The starting design was an antibody Fv directed at an acyl carrier protein from Streptomyces lavendulae.

Target sequence: MTTEDFGEDIESIRRWVADKLIEIISELLRRDVRDVNPKTGLECELELDSIHRVELSTRISRICGISAEVEEMDDAETFGQLTEIIAQAVSTASKKRDGIRNA

Starting design: VH: EVQLQQSGPELVKPGASVKMSCKASGYLFSFFYMHWVKQKPGQGLEWIGYIKPISGSIKYNEKFKGKATLTSDKSSSTAYMELSSLTSEDSAVYYCARGKLMNYWGQGTLVTVSA VL: DIVMTQSPATLSVTPGDRVSLSCRASQSVSHEFHWYRQKSHESPRLLIKYASVLMSGIPSRFSGSGSGSDFTLSINSVEPEDVGVYYCQNSLNNTYTFGSGTKLEIK

The predicted pose of the binder on its target:
Amino acid sequence: MTTEDFGEDIESIRRWVADKLIEIISELLRRDVRDVNPKTGLECELELDSIHRVELSTRISRICGISAEVEEMDDAETFGQLTEIIAQAVSTASKKRDGIRNA
Amino acid sequence: EVQLQQSGPELVKPGASVKMSCKASGYLFSFFYMHWVKQKPGQGLEWIGYIKPISGSIKYNEKFKGKATLTSDKSSSTAYMELSSLTSEDSAVYYCARGKLMNYWGQGTLVTVSA
Amino acid sequence: DIVMTQSPATLSVTPGDRVSLSCRASQSVSHEFHWYRQKSHESPRLLIKYASVLMSGIPSRFSGSGSGSDFTLSINSVEPEDVGVYYCQNSLNNTYTFGSGTKLEIK
Repeated sequence: MTTEDFGEDIESIRRWVADKLIEIISELLRRDVRDVNPKTGLECELELDSIHRVELSTRISRICGISAEVEEMDDAETFGQLTEIIAQAVSTASKKRDGIRNA
Repeated sequence: EVQLQQSGPELVKPGASVKMSCKASGYLFSFFYMHWVKQKPGQGLEWIGYIKPISGSIKYNEKFKGKATLTSDKSSSTAYMELSSLTSEDSAVYYCARGKLMNYWGQGTLVTVSA
Repeated sequence: DIVMTQSPATLSVTPGDRVSLSCRASQSVSHEFHWYRQKSHESPRLLIKYASVLMSGIPSRFSGSGSGSDFTLSINSVEPEDVGVYYCQNSLNNTYTFGSGTKLEIK
């Protein structure tokens, strides 16, 4: 599933990204990640270290078809911040492809 | 595109204070660390501290506690640093740098402390 | 406090040389280690994060290695545009310390 699978609704993109992040984080930590909300801390609560963060960024960027926003993911402290950064990047990438097609 | 525009050079007397700015554009200002880094002429880089505007979290290098004060204004996307009780040792270029890993830098603000 | 010791202080090379810059931390910083370059009259630029992850737009002739307390930045074949001062940095516990720098220059 790629950015081509999304419509224009940013809220739908956010939900999809959040679900994918939970899947990847669960795989990286080798446990089911539960009770995650936008305020959940990535390092202090989910216990992601810097190696996990690099791998997480790599996997989610590949799945979403985004590359220009990977470096900005390092600044997210909470799950909600990370989701928002990625969702905006996905929305931007989708609009850029649509603009090319409409031009 | 990410841009960090710093305020112009300052010529100040010993004992005074100076407040400089770093205006950000092209990104979600609140979500990213803003660092300040000192570089004396011909010398290396020295980390002063950071502020993360969304949480108001601030951390100083212990060496700069009491010397530097970091603030930000989310509505104008601007970070500030004030240096107090200036001495000749404070003469330097001061950079703002965005991101936990300082991946975007401003052009620097030259501060010259001269009697 | 973590002290970052860089060597050599200056490295003079011929274009095409393979070079290695060394940085040692006074205690383990795990992978919280990064490389920057500052060209003359410019702001620093992040080249490599987490010891070995090359930043976007940095040529593949650059690479980083090491973990813990001993780190190396390598340039496979130096080009004239690579001149500048290279700084290592640790970020352990969100506390940032730069090394003293290695000046890379062309003979």

All structures and binding outcomes were computed from models of the complex, and none was measured. Binder residues carry H: (heavy) or L: (light), target residues have no prefix, and numbering is sequential along each chain.

The Fv sat on an acidic surface, forming salt bridges from H:K52 to E77, H:R98 to E72, H:K100 to E43 and L:K49 to D74. H:Y33 and H:K100 made backbone hydrogen bonds to D75, while H:F31 lay against E84 and H:F32 against E72 and D75. In the light chain, L:H31 met I51, L:Y50 covered S50 and V54, and L:M55 touched E71.

## Variant 1: H:F31Y

H:F31Y, in CDR-H1, was a large predicted upgrade to binding and was carried forward. Phenylalanine had touched only E84, whereas tyrosine lay along Q81, E84 and I85. An aromatic ring with a polar tip probably suited this partly polar helix face.

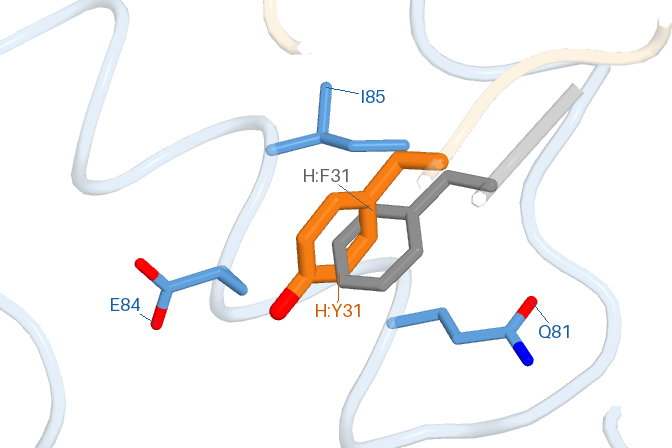
H:F31Y beside Q81, E84 and I85, with the old side chain gray, the new one orange and target residues blue. The close-ups each come from a single predicted structure, whose polar contacts are dashed; only those that persist from model to model count as bonds in the text.

## Variant 2: H:L101N + L:S30K + L:S56L

H:L101N + L:S30K + L:S56L was expected to improve binding, and all three mutations were kept. In CDR-H3, H:N101 hydrogen-bonded to D74, which leucine had only grazed. In CDR-L2, L:L56 reached A68 where serine had lacked a stable partner. Neither residue at L:30 engaged the target. Nearby, L:Y50 gained D74 and L:V53 lost V54. The hydrogen bond and the nonpolar packing could both have helped, but their contributions were not separated.

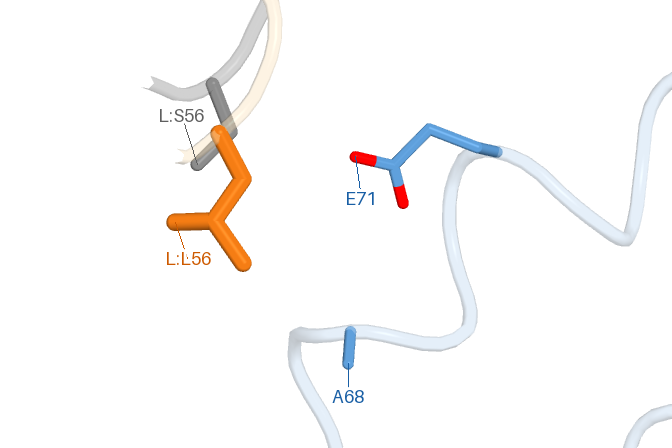
L:S56L with target residues A68 and E71.

## Variant 3: L:M55Y

For predicted binding, L:M55Y in CDR-L2 was neutral, and methionine was retained. Tyrosine rested on E71 as methionine had, while small contacts came and went elsewhere. The ring apparently offered this glutamate nothing more.

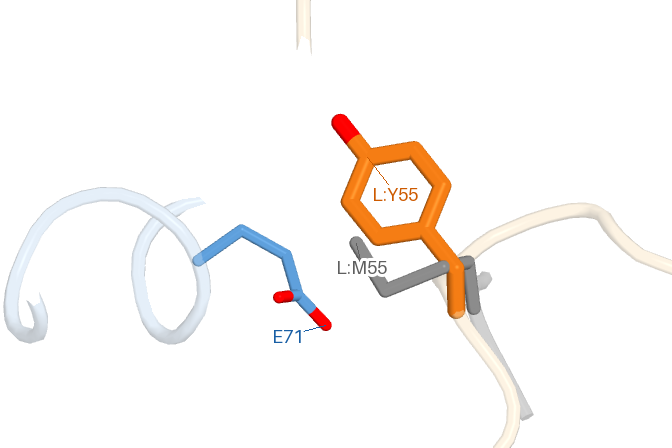
L:M55Y next to target E71.

## Variant 4: H:R98L

When H:R98L was introduced into the best design so far, modelled binding was greatly weakened, and the mutation was rejected. The CDR-H3 arginine had lain against E72 and paired with its charge, a salt bridge that leucine cannot form. That loss was a likely cause, although the variant could not be placed reliably on the target.

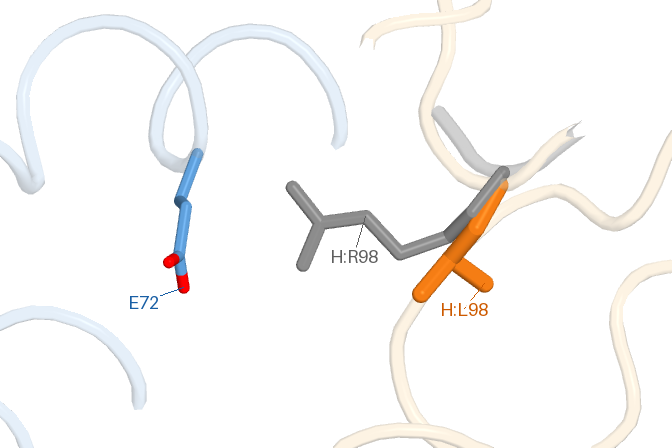
H:R98L near E72, with the variant superimposed on the earlier design's pose.

## Variant 5: H:Y33V + H:R98G + H:G99A

H:Y33V + H:R98G + H:G99A amounted to a predicted downgrade and was dropped. H:V33 kept the backbone hydrogen bond to D75 but lost tyrosine's packing there and its bond to E77. H:G98 gave up the E72 salt bridge, and H:A99 only brushed E71 and D75. H:K52 also lost its bond to the D75 backbone. New contacts from H:N103 and H:Y104 to E71 seemingly did not compensate, though no single mutation could be blamed.

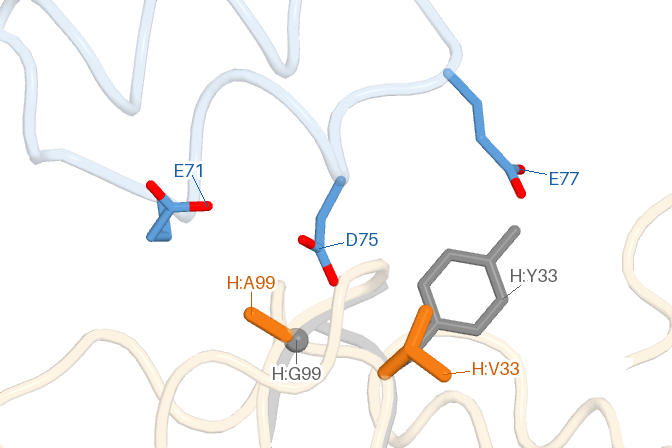
H:Y33V and H:G99A with E71, D75 and E77.

## Variant 6: H:R98I

H:R98I was expected to weaken binding severely and was not kept. The model gave no dependable arrangement from which to read new contacts. Like leucine, isoleucine replaced the charge partner of E72 with a branched hydrocarbon, presumably a poor neighbour for a carboxylate.

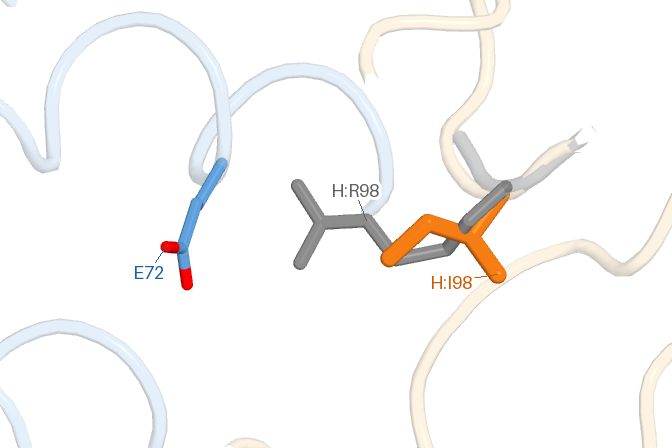
H:R98I overlaid on the earlier design's pose, beside E72.

## Variant 7: H:R98Q

For computed binding, H:R98Q was detrimental, so arginine stayed. Glutamine made no lasting contact with the target, and the E72 salt bridge disappeared, although L:V53 regained V54. The penalty was smaller than with leucine or isoleucine, suggesting that a polar side chain was better tolerated but could not replace the positive charge.

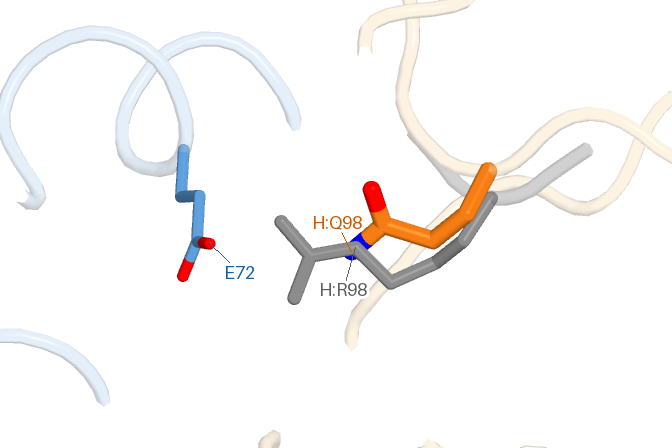
H:R98Q with target E72.

## Variant 8: L:Y50L

With L:Y50L in CDR-L2, predicted binding was essentially unchanged, and the mutation was not adopted. Tyrosine had covered S50, V54 and D74, whereas leucine reached only S50, and H:F32 lost touch with I85. The ring's wider coverage therefore seemed to contribute little.

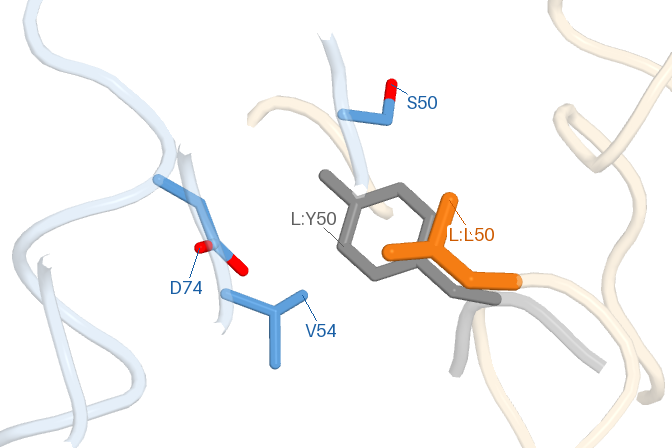
L:Y50L with S50, V54 and D74.

## Variant 9: H:I54N

H:I54N, in CDR-H2, was a downgrade to modelled binding and was discarded. Isoleucine had rested against Q81, which asparagine scarcely reached. Even a polar residue such as glutamine offers methylene groups to a nonpolar neighbour, and losing such packing may have outweighed the restored contact between L:V53 and V54.

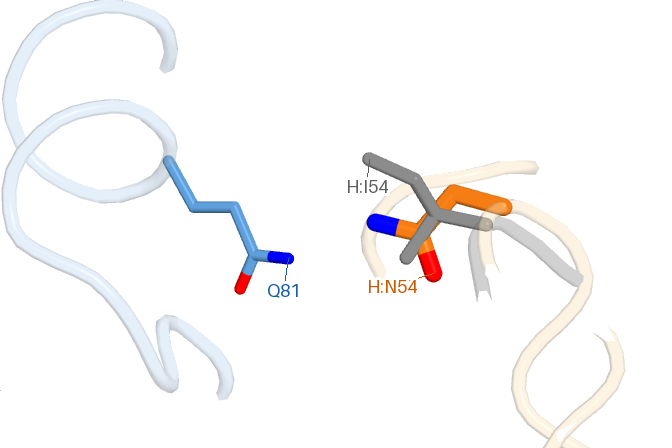
H:I54N beside target Q81.

## Variant 10: L:E32W

L:E32W, in CDR-L1, was expected to weaken binding and was set aside. Glutamate had hydrogen-bonded to S50, while tryptophan spread over E43, D49 and S50 without that bond. A bulky ring among acidic and polar groups was probably a poor exchange for a specific polar interaction.

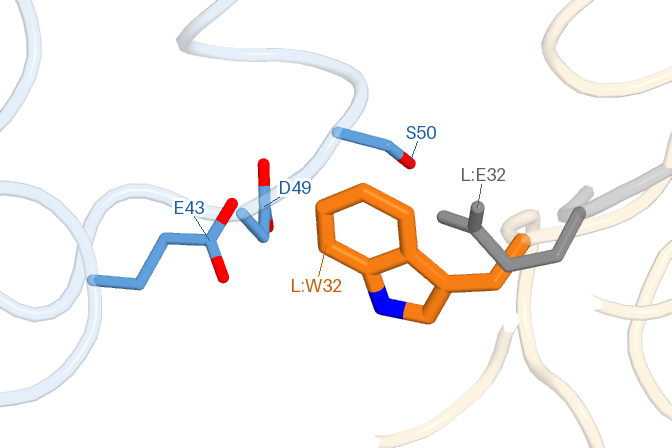
L:E32W with E43, D49 and S50.

## Variant 11: H:K52Y + L:Y50F + L:L56F

For predicted binding, H:K52Y + L:Y50F + L:L56F was neutral, and the best design so far stood. In CDR-H2, H:Y52 preserved the bond to the D75 backbone and exchanged the E77 salt bridge for packing against E77 and a hydrogen bond to Q81. L:F50 kept tyrosine's partners, and L:F56 met E69 instead of A68. Gains and losses may have cancelled, or each may have been small.

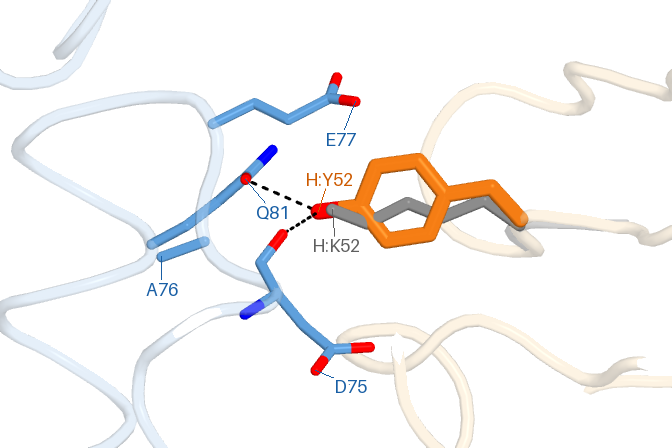
H:K52Y with D75, A76, E77 and Q81.

## Variant 12: H:Y31F + L:F33L + L:L56S

When H:Y31F + L:F33L + L:L56S was introduced, computed binding was weakened, and none of the mutations was kept. H:F31 held E84 and I85 but lost Q81, as did H:I54. L:S56 left A68 and only skimmed E69, while L:33 had no stable target contact before or after. Reduced packing at either reverted position could have contributed, as could an indirect effect of L:F33L.

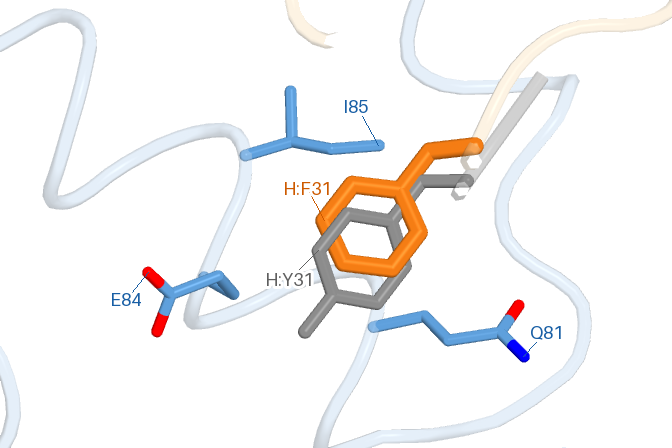
H:Y31F with Q81, E84 and I85.

## Variant 13: H:Y33W

H:Y33W, in CDR-H1, counted as a neutral mutation for predicted binding and was not taken forward. Tryptophan preserved the packing and backbone hydrogen bond at D75. The bond to E77 was lost, along with that from H:K52 to the D75 backbone, so both appeared dispensable in this setting.

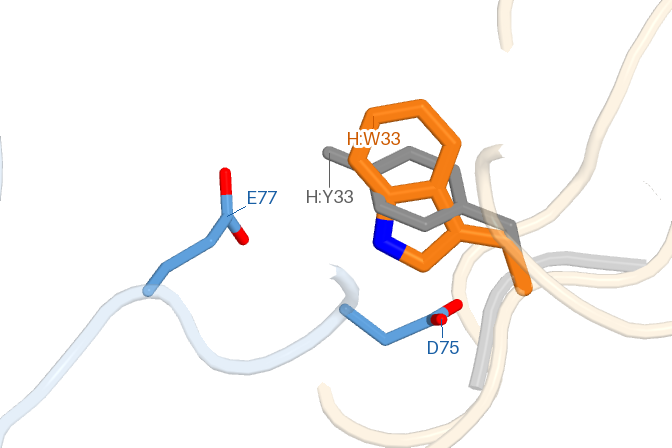
H:Y33W beside D75 and E77.

## Variant 14: H:Y27E

H:Y27E, in CDR-H1, was expected to improve binding and joined the best design so far. Tyrosine had hardly reached E72, whereas glutamate settled against Q88. H:Y104 also gained contact with E72, and L:V53 with V54. Charge attraction was an unlikely explanation on so acidic a target, and the benefit may have come from this rearranged packing.

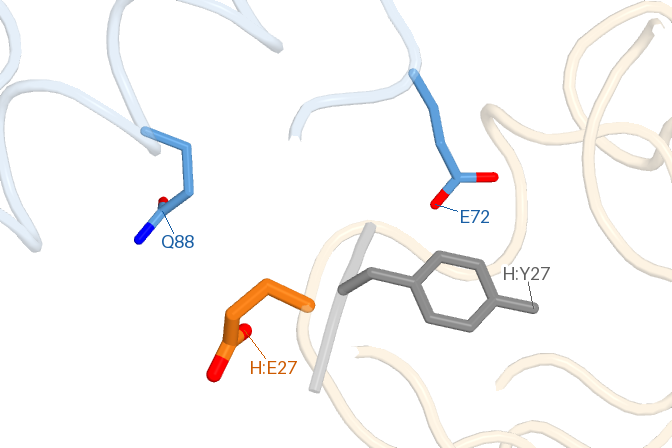
H:Y27E with target E72 and Q88.

## Variant 15: H:Y104W

For modelled binding, H:Y104W in CDR-H3 was detrimental, and tyrosine was retained. It had hydrogen-bonded to the V70 backbone and lain against E72, while tryptophan made only glancing contact with E71. H:R98 also lost its packing against E72. The larger ring, lacking a hydroxyl, probably both missed the backbone and disturbed its neighbour.

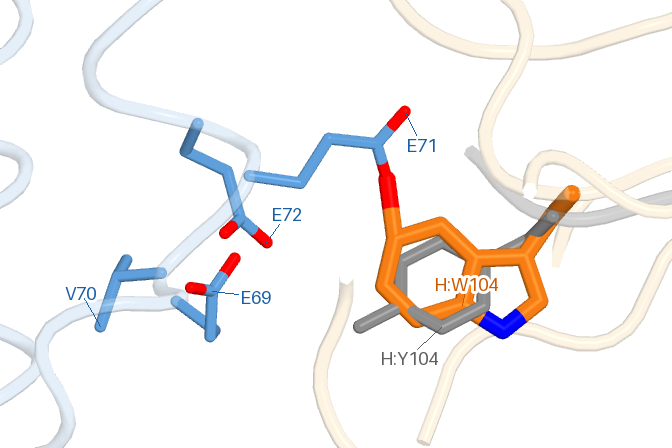
H:Y104W with E69, V70, E71 and E72.

## Variant 16: H:Y31D

Introducing H:Y31D greatly weakened predicted binding, and it was rejected. Tyrosine's contacts with Q81 and E84 vanished, the Fv shifted, and H:E27 and H:L28 came away from Q88, with H:L28 also leaving I85. Loss of the ring, perhaps compounded by repulsion from E84, appeared to loosen CDR-H1 from this helix.

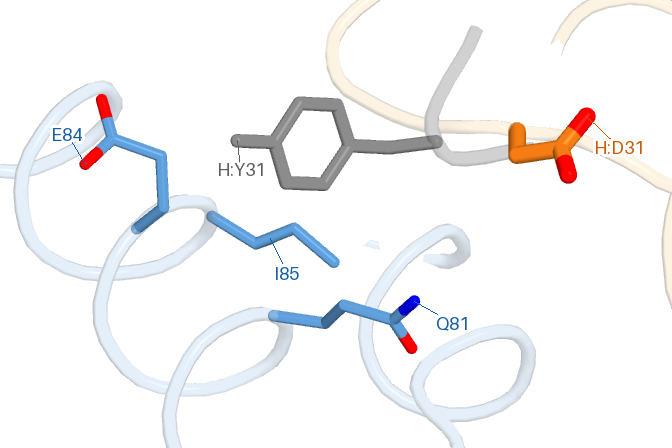
H:Y31D with Q81, E84 and I85.

## Variant 17: H:Y31F

H:Y31F alone was a predicted downgrade, so tyrosine remained. Phenylalanine touched Q81 and E84, as tyrosine did, and I85 as well, so the contacts did not explain the result. The comparison nevertheless pointed to a benefit from the hydroxyl, the only difference between the two side chains.

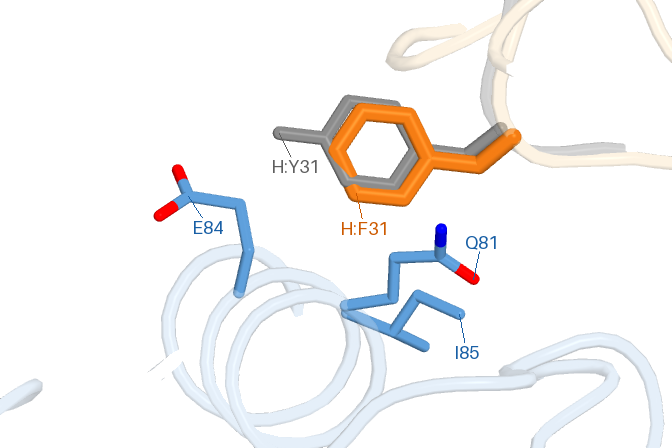
H:Y31F beside target Q81, E84 and I85.

## The resulting design

The best design overall carried H:Y27E + H:F31Y + H:L101N + L:S30K + L:S56L. It was predicted to bind far better than the starting design, and its interface was modelled with confidence. In that model, L:M55 and L:L56 both lay against E69.

Final design: VH: EVQLQQSGPELVKPGASVKMSCKASGELFSYFYMHWVKQKPGQGLEWIGYIKPISGSIKYNEKFKGKATLTSDKSSSTAYMELSSLTSEDSAVYYCARGKNMNYWGQGTLVTVSA VL: DIVMTQSPATLSVTPGDRVSLSCRASQSVKHEFHWYRQKSHESPRLLIKYASVLMLGIPSRFSGSGSGSDFTLSINSVEPEDVGVYYCQNSLNNTYTFGSGTKLEIK

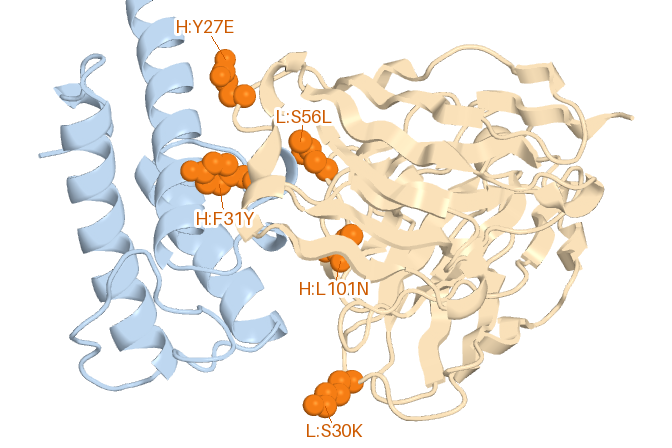
The whole final complex, with the target pale blue, the binder pale orange and side chains that differ from the start as orange spheres.

## What the target wanted

The predictions most clearly favored arginine at H:98, paired with E72, and tyrosine at H:31, against the helix bearing Q81 and E84. Along that helix they also preferred nonpolar isoleucine to asparagine at H:54, and glutamate to tyrosine at H:27. Hydrogen-bonding side chains were favored at H:104 (tyrosine, to the V70 backbone) and L:32 (glutamate, to S50). H:N101 and L:L56 were supported only in combination with other mutations, and the salt bridges of H:K100 and L:K49 persisted but were never tested.

The models tolerated another aromatic residue at H:33, leucine at L:50 and tyrosine at L:55, without gain. They argued against uncharged residues at H:98, especially branched hydrophobic ones, against aspartate or loss of the hydroxyl at H:31, and against trading the hydrogen bonds of H:104 or L:32 for the bulk of tryptophan.